The target is a bacterial HIT family protein: MPSIFTRIIRGEIPSHRVAESEAFLAFLDIRPIRPGHTLVVPKMEVDQFFRLDDGILADIMRFAKPIALAIQEVTGAERVGAAVAGFDVPHAHLHLIPADSMRDLDFSRQAAASPEELAAMAAEIREVLGR

The starting design is an 86-residue minibinder: SSPYAKRLEALKNQFVNTDDKKKKSRLIEQMKAVAEELRPESEEVSKKLYSILEDAQRLLNEGKISEAINFIDAVLGTLAFYDANQ

The two are predicted to dock like this:
Amino acid sequence: MPSIFTRIIRGEIPSHRVAESEAFLAFLDIRPIRPGHTLVVPKMEVDQFFRLDDGILADIMRFAKPIALAIQEVTGAERVGAAVAGFDVPHAHLHLIPADSMRDLDFSRQAAASPEELAAMAAEIREVLGR
Amino acid sequence: SSPYAKRLEALKNQFVNTDDKKKKSRLIEQMKAVAEELRPESEEVSKKLYSILEDAQRLLNEGKISEAINFIDAVLGTLAFYDANQ
């Protein structure tokens, strides 16, 4: 059974996409810890992040870097936190979370965002990336 | 604000709040029925919601409750996405 992220990659589940390459997709988390919380996923479906092929593992941070900088610019956050956990979805993914303190890395604080807020945030991030 | 979204959200809340696997399975079947009621308004959206709920049912049958909840959240998010674009 394909993962929920593979369903998103295939367009079977809609998403608020901010960037895409041949090997990766970035989209907003629909239950963000705070606005701008982004998921970066390899298109290759591998359960655990550190079981990714070395080439994909090396490339994911290069793909994520301009996205993280765009998130920081749009949100004004002091930092962008990065986290790898993988308990909720068996598909390797990197969290990029705008953060002003360690509370912004507390997953118990995630909550649903409106589709209008998500669309606006994704559009702002895409605008920065397109410059 | 959609009546379908409110019904699906109420069913999700019941799903989360019960430990009874048979009741959880019946709640997913009720969510599928809500998805089918959408068919006259949009067959495309109805089919998408139903397909996601079939995956949620498979995950429940495998005892993967947290993953099933992620698919149920995707049902709500998918409906909200399409409602916002009307």

The site is made mostly of loops. It includes the target's N-terminal stretch from M1 to H16, R31, the loop from D88 to P90, and a helix at P115. The binder meets it mainly with helices 3 and 4. Every structure and binding effect described here is predicted by computation, not measured.

What happens with D55→R, in the binder's helix 3? The predicted effect is strongly negative. D55 rests against target M1 and forms a salt bridge with target R7, while the mutant cannot be placed reliably on the target. Putting a positive charge opposite R7 probably turns attraction into repulsion.

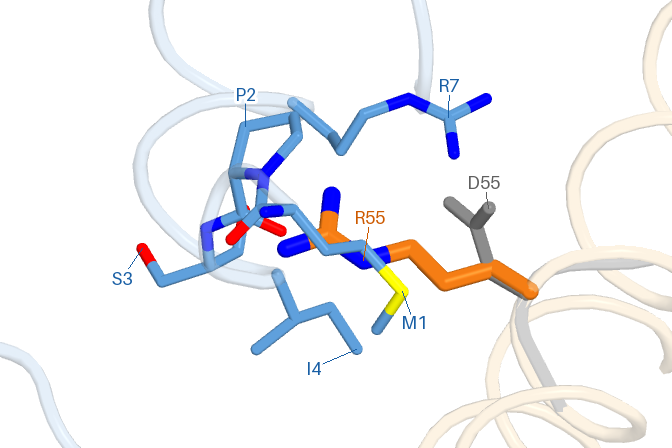
D55→R laid onto the earlier design's pose, with the old side chain gray, the new one orange and target residues, including M1 and R7, blue. These views use one predicted model apiece and draw its polar contacts as dashes; the text follows the consensus of the predictions, so the two can differ.

How does E67→K fare in helix 4? It has a large negative predicted effect. Both side chains touch target P90, so the contacts do not explain the loss. One possibility is that this position tolerates the removal of its negative charge poorly.

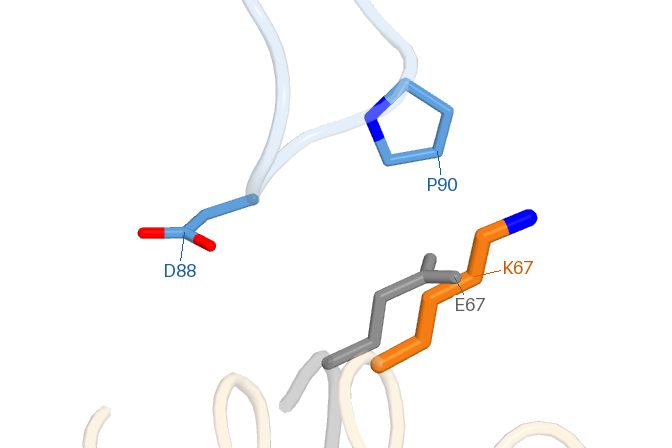
E67→K beside target D88 and P90.

What if E67→M, F71→W and T78→G are made together in helix 4? The prediction is sharply negative. Methionine keeps the contact with target P90, and tryptophan adds target S3 and R7 to phenylalanine's M1 and I4. Binder K48 also gains target E12, but glycine hardly reaches target P14, where threonine sat. No single substitution can be blamed, though added contacts evidently do not guarantee a better design.

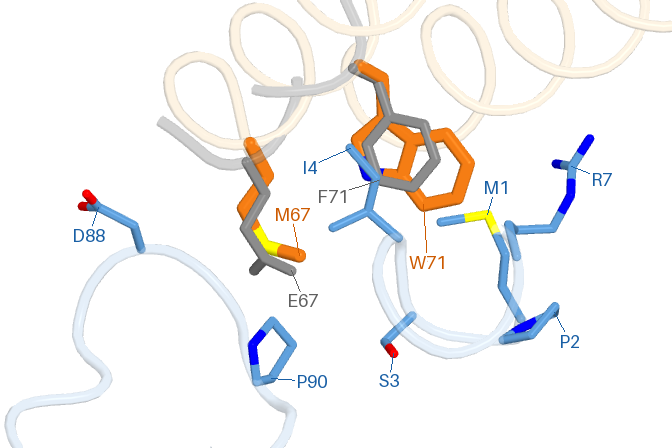
F71→W and E67→M with target residues including M1, I4, R7 and P90.

And K48→R and D55→Y in helix 3, with Y82→F in helix 4? The predicted effect is negative by a wide margin, and no dependable bound arrangement emerges. Beforehand, K48 only grazes target G11 and E12, and Y82 lies against target P14. Tyrosine cannot reproduce D55's salt bridge to target R7, a plausible cause that this combination does not isolate.

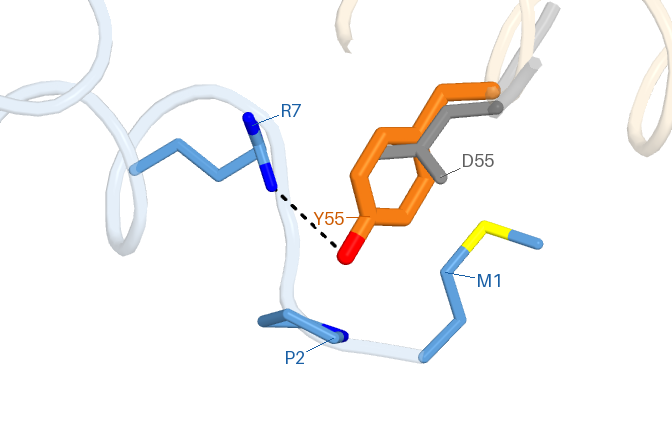
D55→Y near target M1, P2 and R7.

What does F81→E do toward the end of helix 4? Its predicted effect is negative. Phenylalanine packs against target P14 and H16, whereas glutamate keeps P14 and forms a hydrogen bond to H16. That bond apparently does not repay the loss of a ring that can cover proline and histidine.

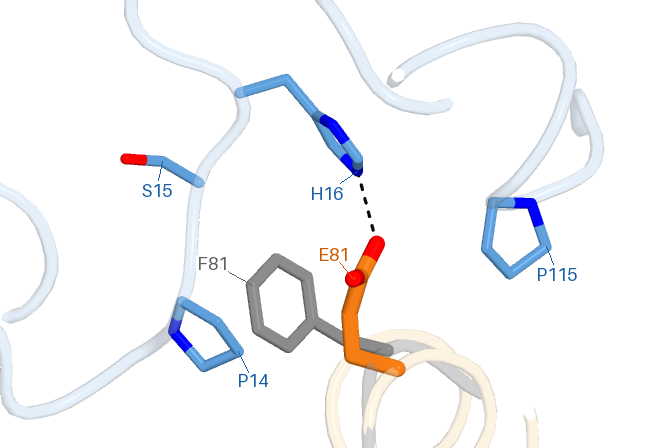
F81→E beside target P14, H16 and P115.

What comes of lengthening an amide in helix 4 with N70→Q? The predicted effect is positive, and this mutant replaces the start as the best design so far. Asparagine hydrogen-bonds to the backbone of target D88. Glutamine instead lies against D88 and V89, while binder S66 gains a hydrogen bond to D88. The extra methylene may let the helix settle more comfortably against this loop.

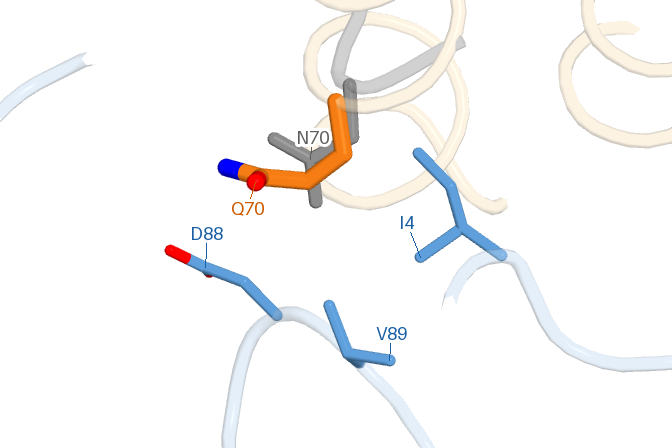
N70→Q with target I4, D88 and V89.

How about K12→Y in helix 1? Here the computed effect is negative. Lysine sits near target R31, a like charge, and tyrosine replaces that pairing with packing against the arginine. The exchange looks sensible, and these contacts leave the loss unexplained.

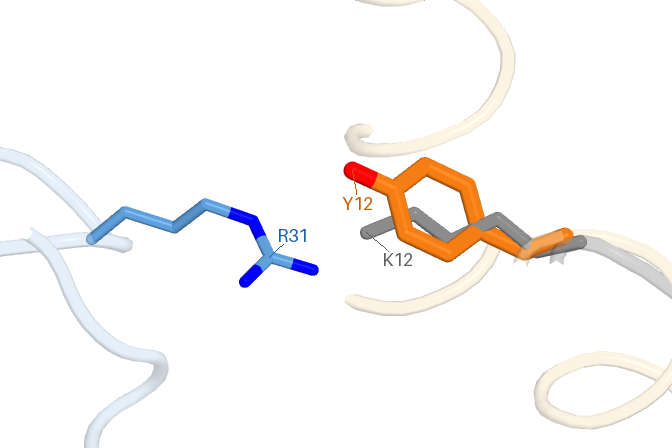
K12→Y next to target R31.

What follows from A84→F, at the end of helix 4? A positive effect is predicted, so F84 joins Q70 in the best design so far. Alanine touches only target P115, while phenylalanine extends across P115, E116 and A119. The ring likely covers a stretch of the target's helix that a methyl group leaves exposed.

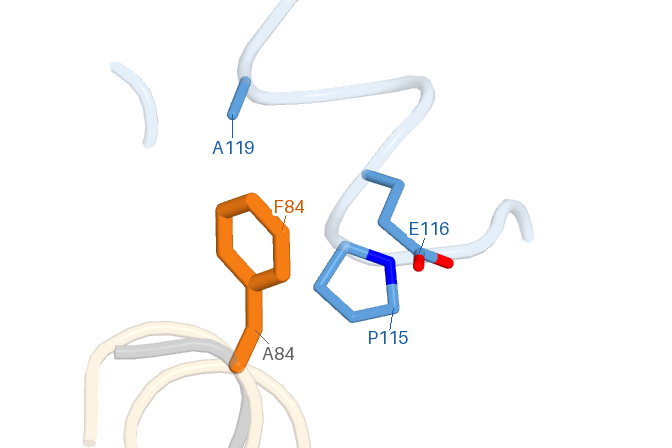
A84→F against target P115, E116 and A119.

Does T78→V, which swaps a hydroxyl for a methyl in helix 4, make a difference? It does, with a strongly negative predicted effect. Valine still meets target P14, but binder S51 loses its hydrogen bond to target R7, and binder A74 and Y82 lose target I13 and P14, respectively. Such scattered losses suggest that a small local change shifts how the binder sits.

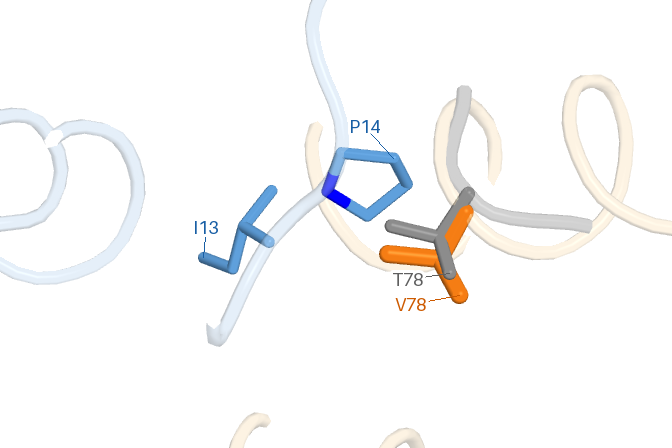
T78→V beside target I13 and P14.

What about D73→E, also in helix 4? The predicted effect is neutral, and D73 stays. In the best design so far, aspartate packs against target R31 and forms a salt bridge with it, and glutamate does the same. The flexible arginine can presumably accommodate either length.

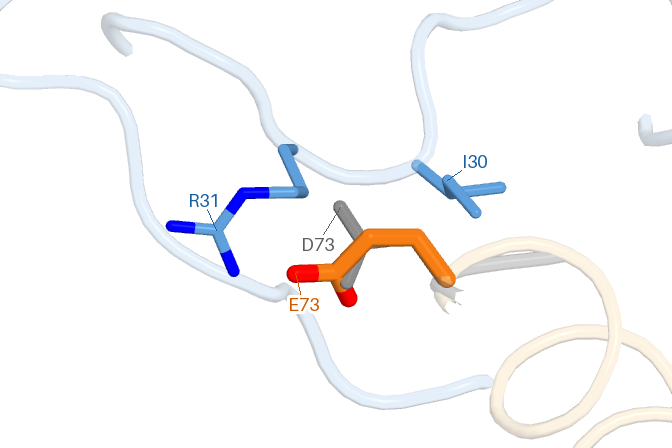
D73→E with target I30 and R31.

How do E67→M, F71→I and F84→Y combine along helix 4? Their joint predicted effect is heavily negative. Methionine touches target D88 as well as P90, but isoleucine keeps only target I4, giving up M1, and tyrosine holds target P115 and E116 without A119. Binder A74 also parts from target I4 and I13. Thinner hydrophobic packing may contribute, as may the missing charge at position 67.

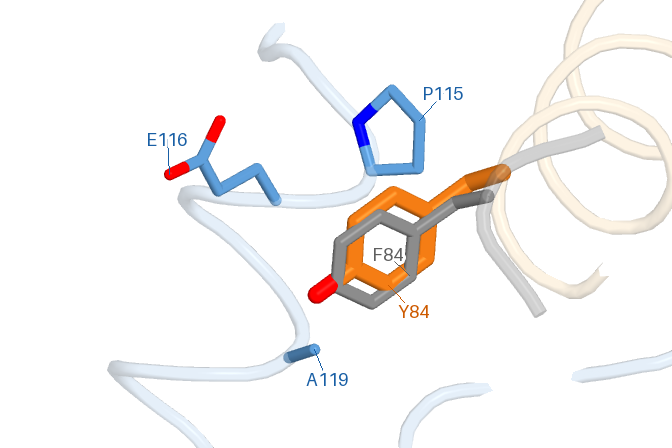
F84→Y near target P115, E116 and A119.

What does Y50→E bring to helix 3? The prediction is essentially unchanged, and the substitution is not carried forward. Neither residue has a lasting contact with the target, which may explain why such different side chains are tolerated. Binder A74 loses its contact with target I4 at no evident cost.

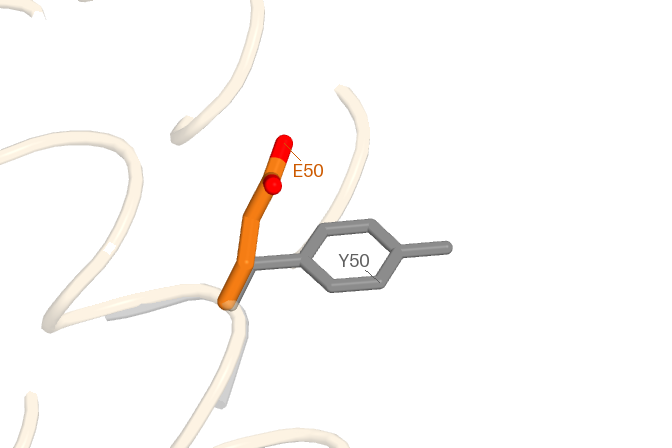
Y50→E, with no target residue close enough to draw.

What happens when A10→S in helix 1 accompanies L60→T and E62→K in helix 3? The predicted effect is positive, and all three enter the best design so far. None of these positions steadily touches the target, before or after. Elsewhere, binder S51 gains a backbone hydrogen bond with target R7. An indirect adjustment of helix 3 is possible, but the credit cannot be assigned to any one substitution.

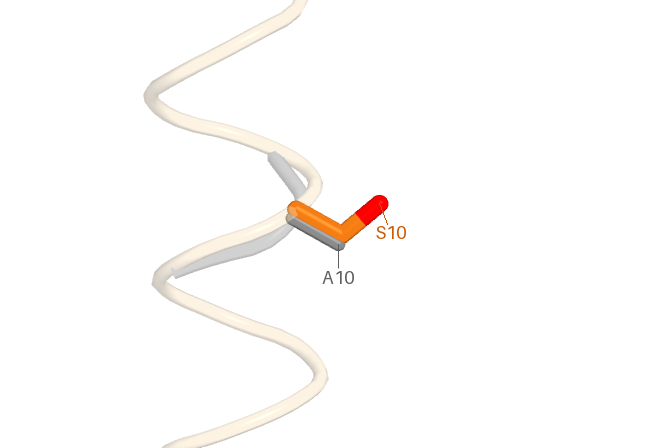
A10→S, with no target residue within drawing range.

Where do Q70→L, F81→N and Y82→A in helix 4 lead? They produce a large negative effect in the prediction. Leucine keeps target D88 but loses V89, asparagine only skims target P14, H16 and P115, and alanine gives up tyrosine's hold on P14. Binder S66 also loses its hydrogen bond to target D88, and binder D73 its packing and salt bridge with target R31. Removing neighboring rings likely matters, although the leucine could share the blame.

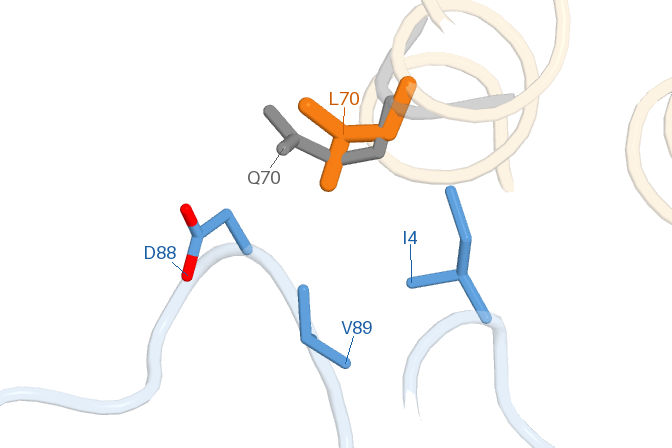
Q70→L with target I4, D88 and V89.

How does D55→E, a longer acid in helix 3, compare? Its predicted effect is negative. Glutamate still touches target M1 but forms no salt bridge with R7. Binder L59 and F71 lose M1, and binder S51 loses its backbone hydrogen bond with R7. Alongside the arginine and tyrosine mutants, this suggests that position 55 needs aspartate's reach as well as its charge.

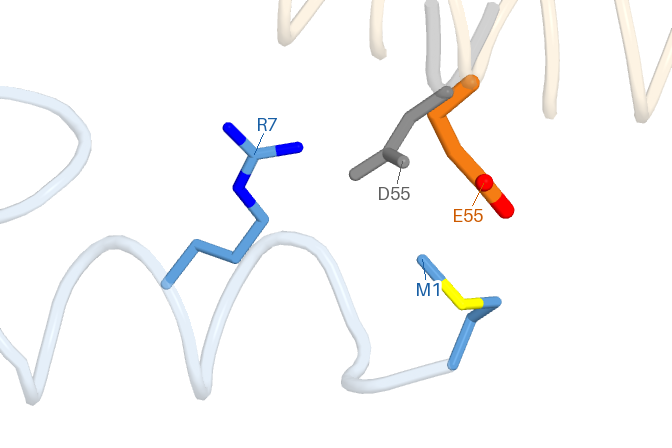
D55→E beside target M1 and R7.

What is the result of A74→S, T78→I and F81→E in helix 4? The computed effect comes out negative. Serine only brushes target I13, where alanine packed, and isoleucine retains target P14. Glutamate leaves P14, hydrogen-bonds to target H16 and touches P115. Binder Y82 and F84 lose target P14 and A119, respectively, and the backbone bond between binder S51 and target R7 disappears. F81→E is unfavorable alone and may contribute here. The loss is smaller than with T78→V, so a missing hydroxyl is unlikely to explain that mutant fully.

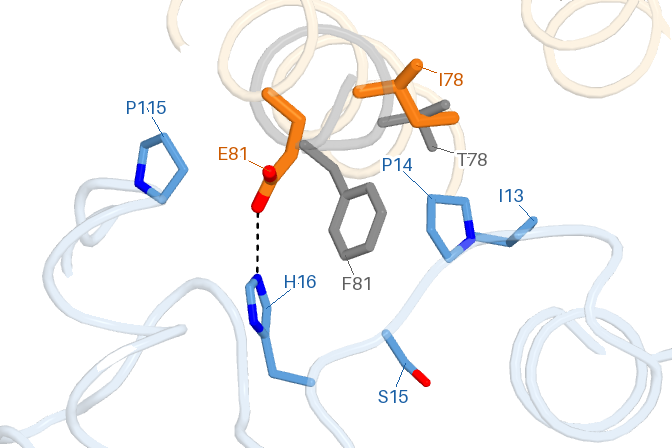
F81→E and T78→I with target I13, P14, H16 and P115.

How does E67→K behave now that the design around it has changed? The predicted effect is again strongly negative. Where glutamate rested on target P90, lysine only grazes P90 and D88. Binder Q70 gains a hydrogen bond to the backbone of D88, but binder S66 loses its bond to that residue. The backbone bond between binder S51 and target R7 also goes, as does binder D73's packing against target R31. A nearby acid on the target evidently does not guarantee that lysine will suit.

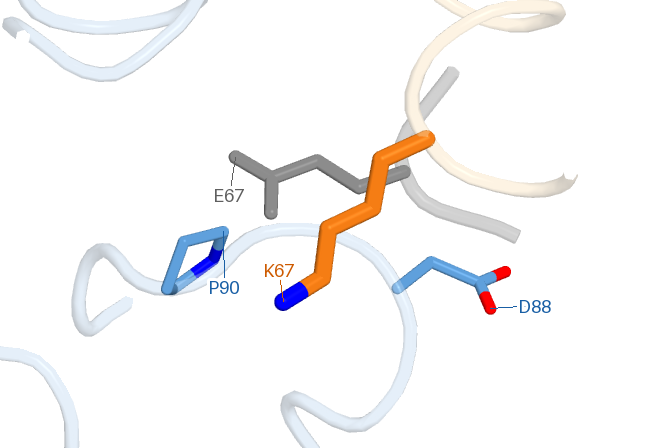
E67→K near target D88 and P90.

The best design overall carries A10→S, L60→T, E62→K, N70→Q and A84→F: SSPYAKRLESLKNQFVNTDDKKKKSRLIEQMKAVAEELRPESEEVSKKLYSILEDAQRLTNKGKISEAIQFIDAVLGTLAFYDFNQ

Relative to the start, the combined predicted effect is strongly positive, and the interface is modelled with confidence.

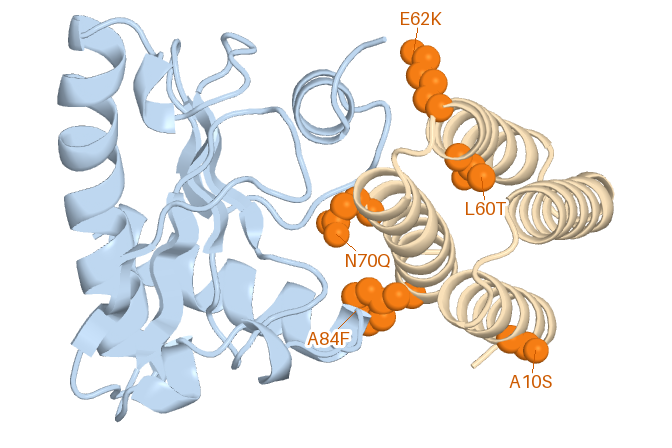
The whole final complex, with the target pale blue, the binder pale orange and the side chains that differ from the start as orange spheres.

The predictions favor a binder that holds the target's N-terminal stretch with a short acid, D55, and a hydrogen-bonding S51, both facing target R7. Around them, binder L59 and F71 cover target M1, with F71 also reaching I4, and binder I52 and A74 meet target I13. Target P14 appears best served by threonine at binder position 78 and aromatic rings at 81 and 82, while phenylalanine at 84 extends the interface along the target's helix at P115.

At the target's D88 to P90 loop, the predictions favor glutamine at binder position 70, supported by S66, and glutamate at 67. Either acid serves at 73, opposite target R31. They count against reversing the charge at 55 or 67, lengthening the acid at 55, replacing the ring at 81 with a polar side chain, and placing valine at 78 or tyrosine at 12. Substitutions away from the interface can also help, so a design is best judged by how the whole binder is predicted to sit.